# An antibody Fv against a Bradyrhizobium glutaredoxin family protein

The starting design is an antibody Fv that sits over a helix of its target, a glutaredoxin family protein from Bradyrhizobium.

Target: MYASTSSRSGYRPHVGEIVVYGSRWCGITMMVRRHLDRAGVPYRFVDWDTYPQVRDQLEWLAGGRIGSPTVTVGGQVLVQPSLRELDWALTRAGYR

Starting design: VH: QVQLVQSGAEVKKPGASVKVSCKASGYTFLNHLMHWVRQAPGQGLEWMGRINPLFNIIKYAPRLQDRVTMTRDTSTSTVYMELSSLRSEDTAVYYCARAGAGDGWAPDVWGQGTTVTVSS VL: DVVMTQSPLSLPVTLGQPASISCKSSQSLLDSKGRNSLNWFQQRPGQSPRRLIYKASNRASGVPDRFSGSGSGTDFTLKISRVEAEDVGVYYCMQNNPKGSTFGQGTRLEIK

Predicted structure:
């Protein structure tokens, strides 16, 4: 029950899958996805309006915070990251 | 009916590794976490870690993090716990335990336990 | 690490009398939404643990109403209003948060 991968070619070794969770029509989510697309970073998008149990898990993992988008990368859960925060997390996970 | 069935008892020598399986049925595997907990003879419960099968996000107990590996196979609804560099103090019953959102992500259903004996 | 401390560690009780078990954490178990991540488990002799209480005060399905949990923050209590023979076993509190989980040492309940 996984969303389709929206990543492109441009393979880079990395330590784990990158997933963007959120509402498909959220402007911040679209901005994060566009940033990843432009950087050639492979990721999956999961529309959590289709999978409400995902929101509960992510909220708990993030210590009670919830918001679209939420990005998982390298074992980290990033709630509504800035693009700078996202890039830093990608670096720590060995993706960049 | 929710069921967690663990692999059978194991006898190992010091320095070896053990891999315990936990097969889940009766629920949507990806909607729940899985905890691993062990109990040495006559002792209390020790949390070893947990895996979120949906995200493949794992948290290990700091005391064990250098020796424990948790994995999952979503096609068989199975989680695994592997403990390496075994010592006699690793002799214990090893449990998997499911957890869900409505329960605060704490164990609600436990497997039957797997006895691992480490002896020379 | 969050340390969970139970008292007493051994609890002999007369059948039909109340029992009370204390659990204290080294730090607050409240999350940002005021929820307590404290759970209680029962382990009968020779069996896997079974959940009694979650989120400090919610009784799990199938658990008799003589079991109740209370407390908040760092101090929690499990009460059995009338101890029955089947209540013999070891009781554990457990804190559960995203950074990891910790069990108390256990309290052995025995009928005297």

Numbering runs sequentially along each chain, not by an antibody scheme, and binder residues are labelled heavy or light. The heavy loops surround target Gln57 and Trp60, while the light chain meets the end of the helix, from Glu59 to Gly63. All structures and effects on binding are computed predictions, not measurements. Each design is compared with the baseline, the best one so far.

## Heavy Trp105→Leu

Heavy Trp105, in CDR-H3, lies against target Asp56, Gln57 and Trp60. With leucine there, the design ranks far lower and cannot be placed reliably. Leucine is probably too small to cover the helix as an aromatic ring does.

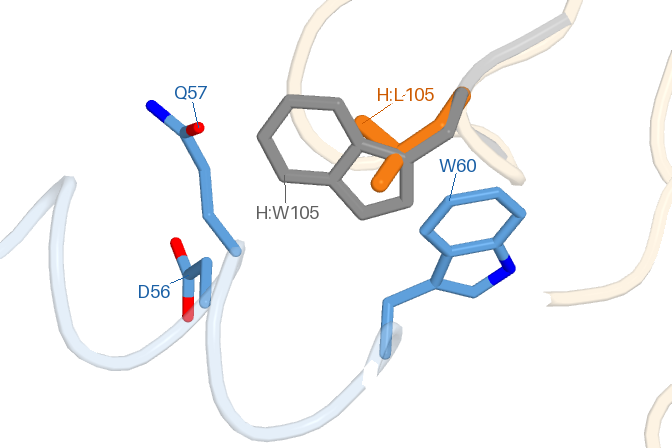
Heavy Trp105→Leu on the baseline's pose, with the old side chain gray, the new one orange, and target Asp56, Gln57 and Trp60 blue. Each close-up shows one of several predicted models, with close polar atoms joined by dashes; the text counts only contacts that most of the models share.

## Heavy Ile57→Ser

Serine replaces heavy Ile57, a CDR-H2 residue that grazes target Leu61, Gly75 and Val77. The ranking hardly moves. Serine still brushes Leu61, and target Gln57 gains contact with heavy Leu54 while losing a backbone hydrogen bond from heavy Asn31. The isoleucine seems to contribute little here.

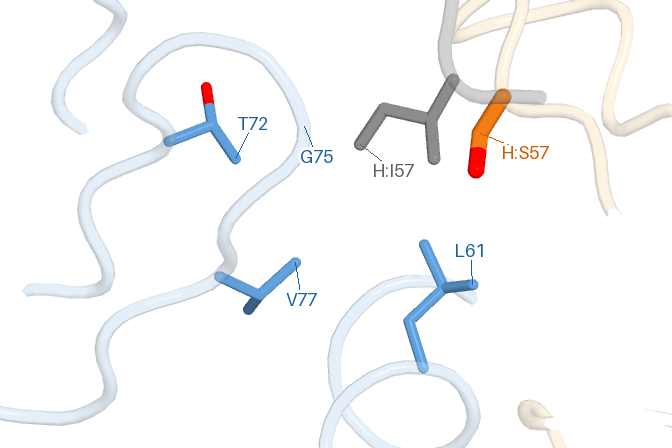
Heavy Ile57→Ser with target Leu61, Thr72, Gly75 and Val77.

## Heavy Arg50→Asn, heavy Phe55→Tyr and light Lys33→Arg

In CDR-H2, heavy Arg50 rests on target Trp60, and heavy Phe55 sits among target Tyr21, Val54, Gln57, Leu58 and Leu61. Light Lys33, in CDR-L1, forms a salt bridge with target Glu59. This design is predicted to bind worse, and its pose is uncertain. A hydroxyl may suit the largely nonpolar patch poorly, but any of the changes could be responsible.

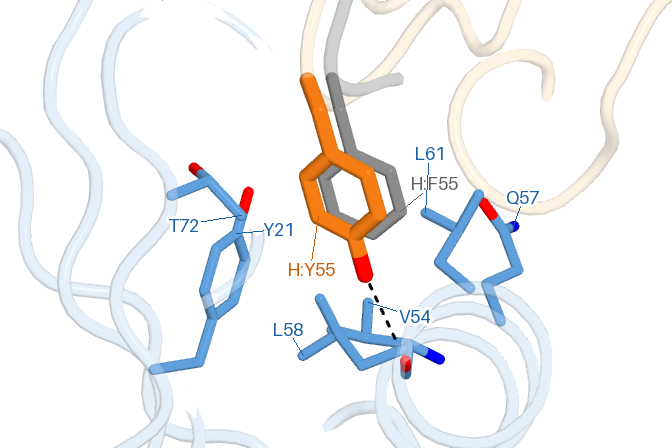
Heavy Phe55→Tyr with target Tyr21, Val54, Gln57, Leu58 and Leu61.

## Heavy Asn52→Arg, heavy Ile57→Leu and light Lys33→Leu

Heavy Asn52, in CDR-H2, hydrogen-bonds to target Gln57, heavy Ile57 skims the surface, and light Lys33 pairs with target Glu59. Changing them together ranks far worse, with no dependable pose. Arginine may crowd Gln57 and leucine cannot form the salt bridge, though these effects cannot be separated.

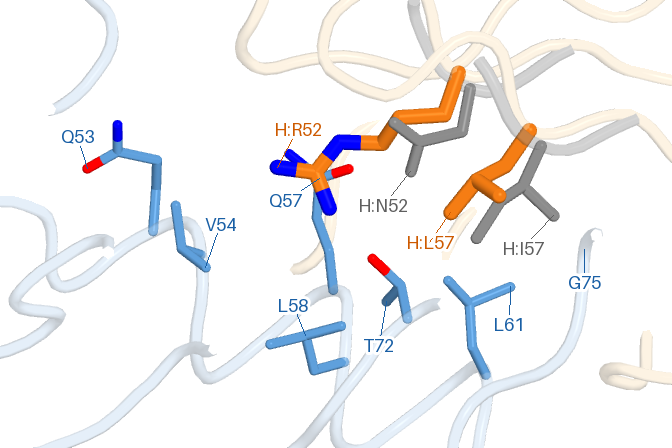
Heavy Asn52→Arg and Ile57→Leu on the baseline's pose, near target Val54, Gln57 and Leu61.

## Light Asn97→Ser

Light Asn97, in CDR-L3, only just reaches target Trp60. Predicted binding is about the same with serine. The contact stays marginal, which suggests that either small polar residue serves.

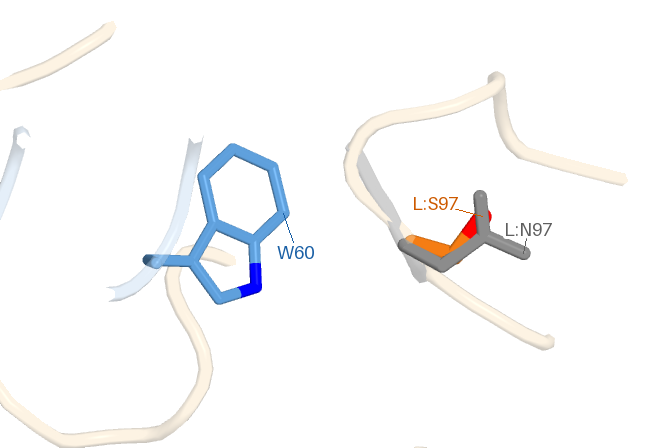
Light Asn97→Ser beside target Trp60.

## Heavy Gly104→Pro

Heavy Gly104, in CDR-H3, makes a glancing contact with target Trp60. The proline design is predicted to bind far more weakly and finds no convincing pose. Direct contacts do not explain this. Proline may forbid a backbone shape that positions neighbouring heavy Trp105.

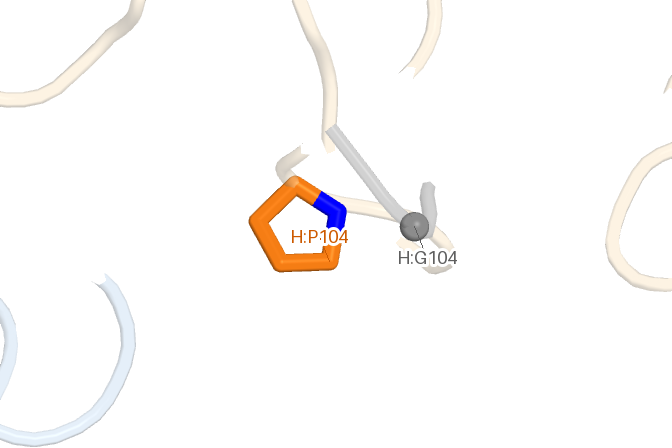
Heavy Gly104→Pro on the baseline's pose.

## Heavy His32→Val

Valine replaces heavy His32, which brushes target Gln57 from CDR-H1. The design ranks about level with the baseline, still the starting design. Valine touches Gln57 just as faintly, so the histidine ring appears dispensable.

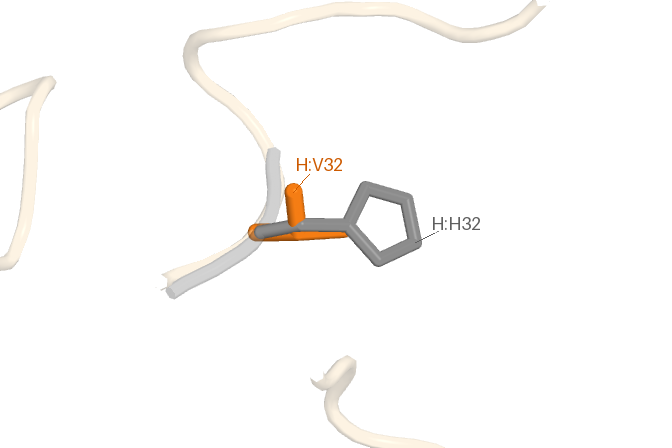
Heavy His32→Val, with the baseline laid onto the new pose.

## Heavy Phe55→Leu

Heavy Phe55 covers target Tyr21, Val54, Gln57, Leu58 and Leu61. With leucine, the design ranks higher and becomes the baseline. The pose shifts: leucine keeps those partners except Leu61, and heavy Asn31 lets go of target Gln53 and Gln57. Lost contacts do not explain a gain, but a smaller nonpolar side chain may let the Fv seat more comfortably.

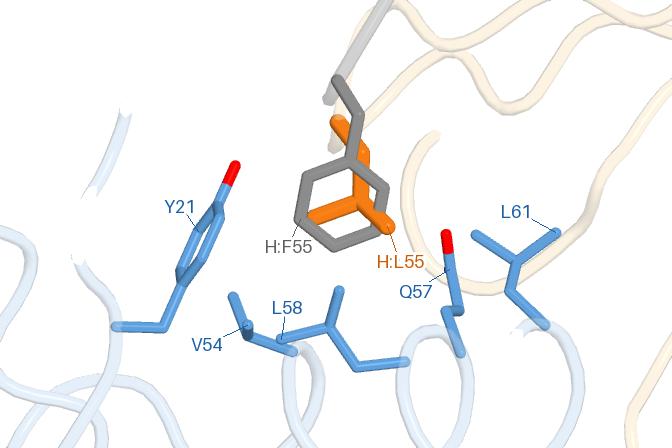
Heavy Phe55→Leu with target Tyr21, Val54, Gln57, Leu58 and Leu61.

## Light Pro98→Leu

Light Pro98, in CDR-L3, presses against target Trp60 and Leu61. The change to leucine ranks lower. In a shifted pose, leucine reaches target Leu58, Leu61 and Val77 and forms a backbone hydrogen bond with Leu61, while heavy Asn31 gains hydrogen bonds too. However, heavy Leu33 and Arg50 leave target Trp60, and heavy Leu54 leaves target Val54, losses that probably outweigh the additions.

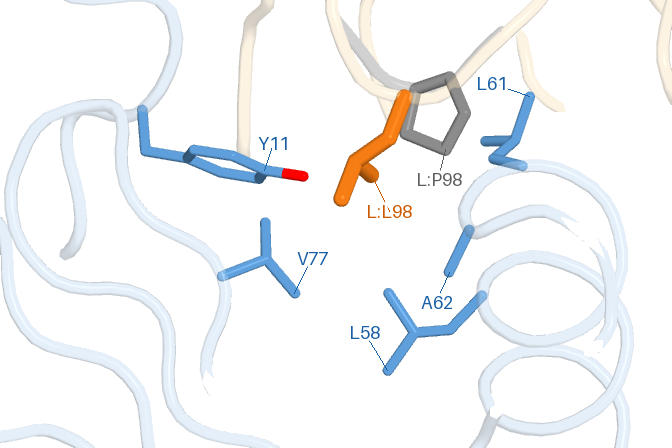
Light Pro98→Leu in the new pose, with target Leu58, Leu61 and Val77.

## Heavy Leu55→Phe, light Asn96→Leu and light Pro98→His

Heavy Leu55 occupies the patch around target Val54. In CDR-L3, light Asn96 grazes target Trp60, and light Pro98 lies on Trp60 and Leu61. The combination is predicted to bind more weakly. As the pose moves, phenylalanine regains Leu61 and light Leu96 meets Trp60, but histidine trades Trp60 for target Gly63. Undoing the favorable change at heavy 55 plausibly contributes, as may losing the proline.

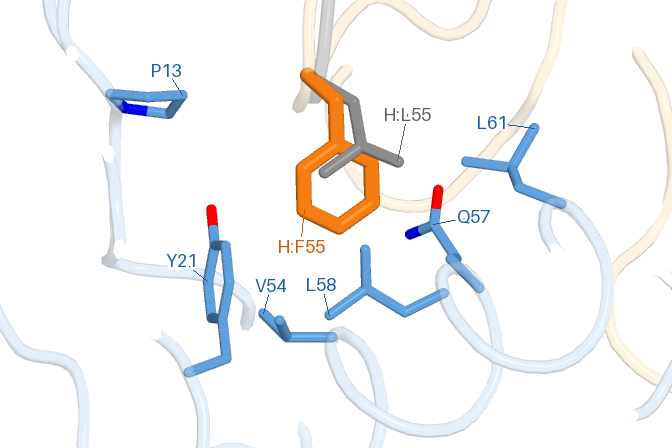
Heavy Leu55→Phe in the new pose, with target Tyr21, Val54, Leu58 and Leu61.

## Heavy Leu33→Phe, light Arg35→Asn and light Asn97→Ser

Heavy Leu33, in CDR-H1, rests on target Trp60, which light Asn97 brushes. Light Arg35, in CDR-L1, has no consistent target partner. This design ranks better and is the new baseline. Phenylalanine spans target Gln57, Trp60 and Leu61, while heavy Trp105 loses target Asp56. The broader packing may help, but the ring's effect is not isolated from the light chain changes.

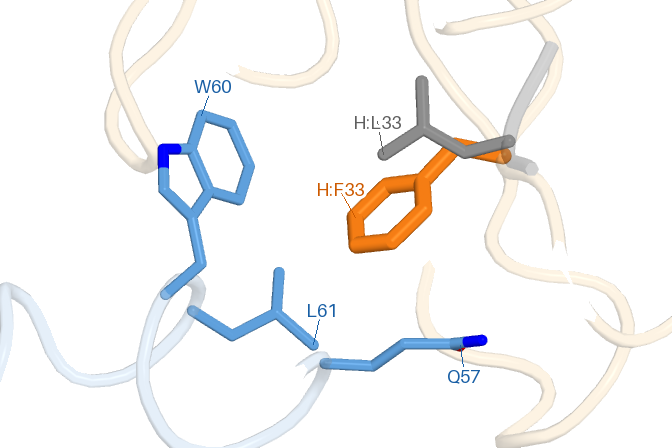
Heavy Leu33→Phe with target Gln57, Trp60 and Leu61.

## Heavy Phe33→Leu, heavy Asn52→Ser and heavy Trp105→Tyr

Heavy Phe33 and Trp105 both lie against target Gln57 and Trp60, with Phe33 also reaching Leu61, and heavy Asn52 hydrogen-bonds to Gln57. The design is predicted to bind more tightly and takes over as baseline. Serine keeps the hydrogen bond, and leucine and tyrosine each contact Gln57 and Trp60. Smaller side chains doing similar jobs may fit together better, and heavy 33 evidently needs no ring in this setting.

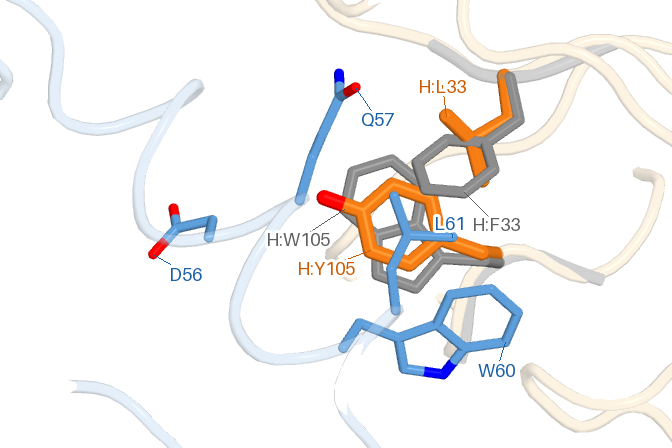
Heavy Phe33→Leu and Trp105→Tyr with target Asp56, Gln57, Trp60 and Leu61.

## Heavy Arg50→Tyr

Heavy Arg50 leans on target Trp60. Tyrosine leaves the ranking essentially unchanged and is not kept. It contacts both Trp60 and Leu61, suggesting that a broad, flat group matters more here than charge.

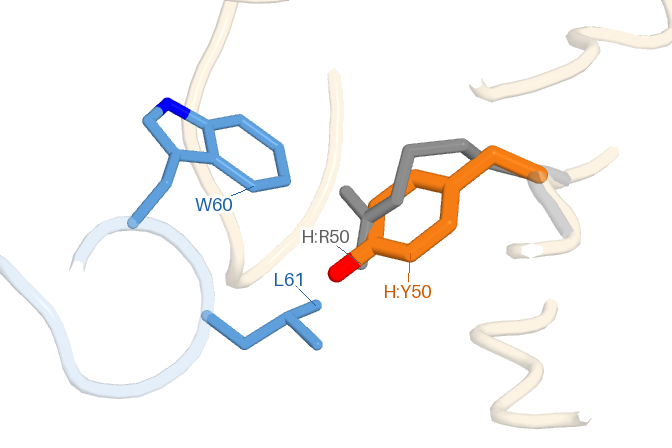
Heavy Arg50→Tyr in the new pose, with target Trp60 and Leu61.

## Heavy Arg50→Ile, light Ser32→Thr and light Ser97→Val

Heavy Arg50 lies on target Trp60, light Ser97 grazes it, and light Ser32, in CDR-L1, skims target Gly63 and Gly64. Together the changes rank worse. Isoleucine still meets Trp60 and the other new contacts stay faint, but light Pro98 loses target Leu61. The β-branched replacements may disturb local packing, though none can be singled out.

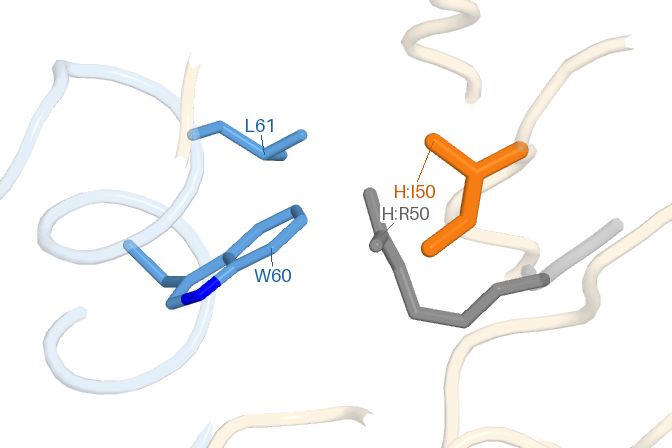
Heavy Arg50→Ile with target Trp60 and Leu61.

## Heavy Leu30→Asn

Heavy Leu30, in CDR-H1, hydrogen-bonds to target Gln57 through its backbone. Asparagine is predicted to bind about as well, and the baseline stands. The bond persists, presumably because it needs no particular side chain. New contacts from heavy Tyr60 and Val68 to target Arg12 bring no clear benefit.

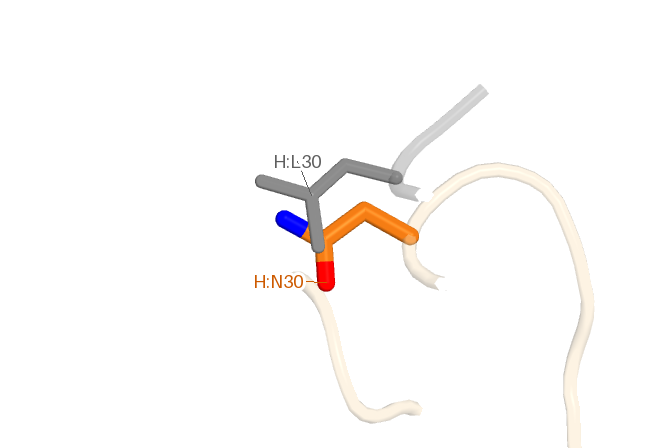
Heavy Leu30→Asn in close-up.

## The resulting design and what the target favors

The best design is the one made by heavy Phe33→Leu, Asn52→Ser and Trp105→Tyr. It ranks far higher than the start and has a confidently predicted interface. Its net changes are heavy Asn52→Ser, Phe55→Leu and Trp105→Tyr, with light Arg35→Asn and Asn97→Ser.

Final design: VH: QVQLVQSGAEVKKPGASVKVSCKASGYTFLNHLMHWVRQAPGQGLEWMGRISPLLNIIKYAPRLQDRVTMTRDTSTSTVYMELSSLRSEDTAVYYCARAGAGDGYAPDVWGQGTTVTVSS VL: DVVMTQSPLSLPVTLGQPASISCKSSQSLLDSKGNNSLNWFQQRPGQSPRRLIYKASNRASGVPDRFSGSGSGTDFTLKISRVEAEDVGVYYCMQNSPKGSTFGQGTRLEIK

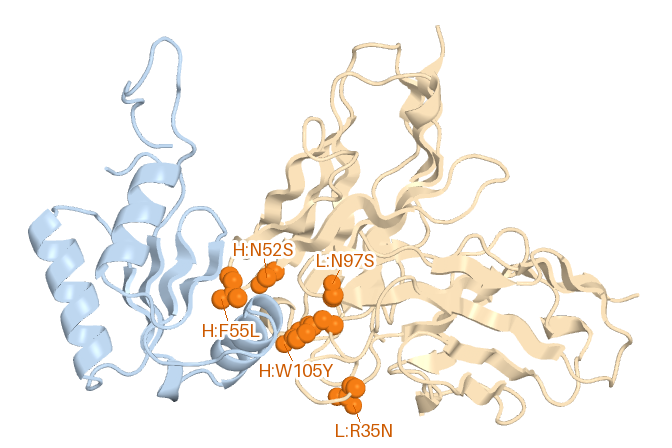
The final complex, with the target pale blue, the binder pale orange and side chains that differ from the start as orange spheres.

The predictions favor a binder that encloses target Gln57 and Trp60. That means an aromatic at heavy 105, a hydrophobic residue at heavy 33, arginine or tyrosine at heavy 50, a small hydrogen-bonding residue at heavy 52, and proline at light 98. Leucine is preferred to phenylalanine at heavy 55, against target Tyr21, Val54 and Leu58. Light Lys33 keeps its salt bridge to target Glu59, although its value is never tested alone.

The side chains at heavy 30, 32 and 57 and light 97 appear more forgiving. The predictions argue against leucine at heavy 105, proline at heavy 104, and adding contacts elsewhere at the expense of packing around target Trp60.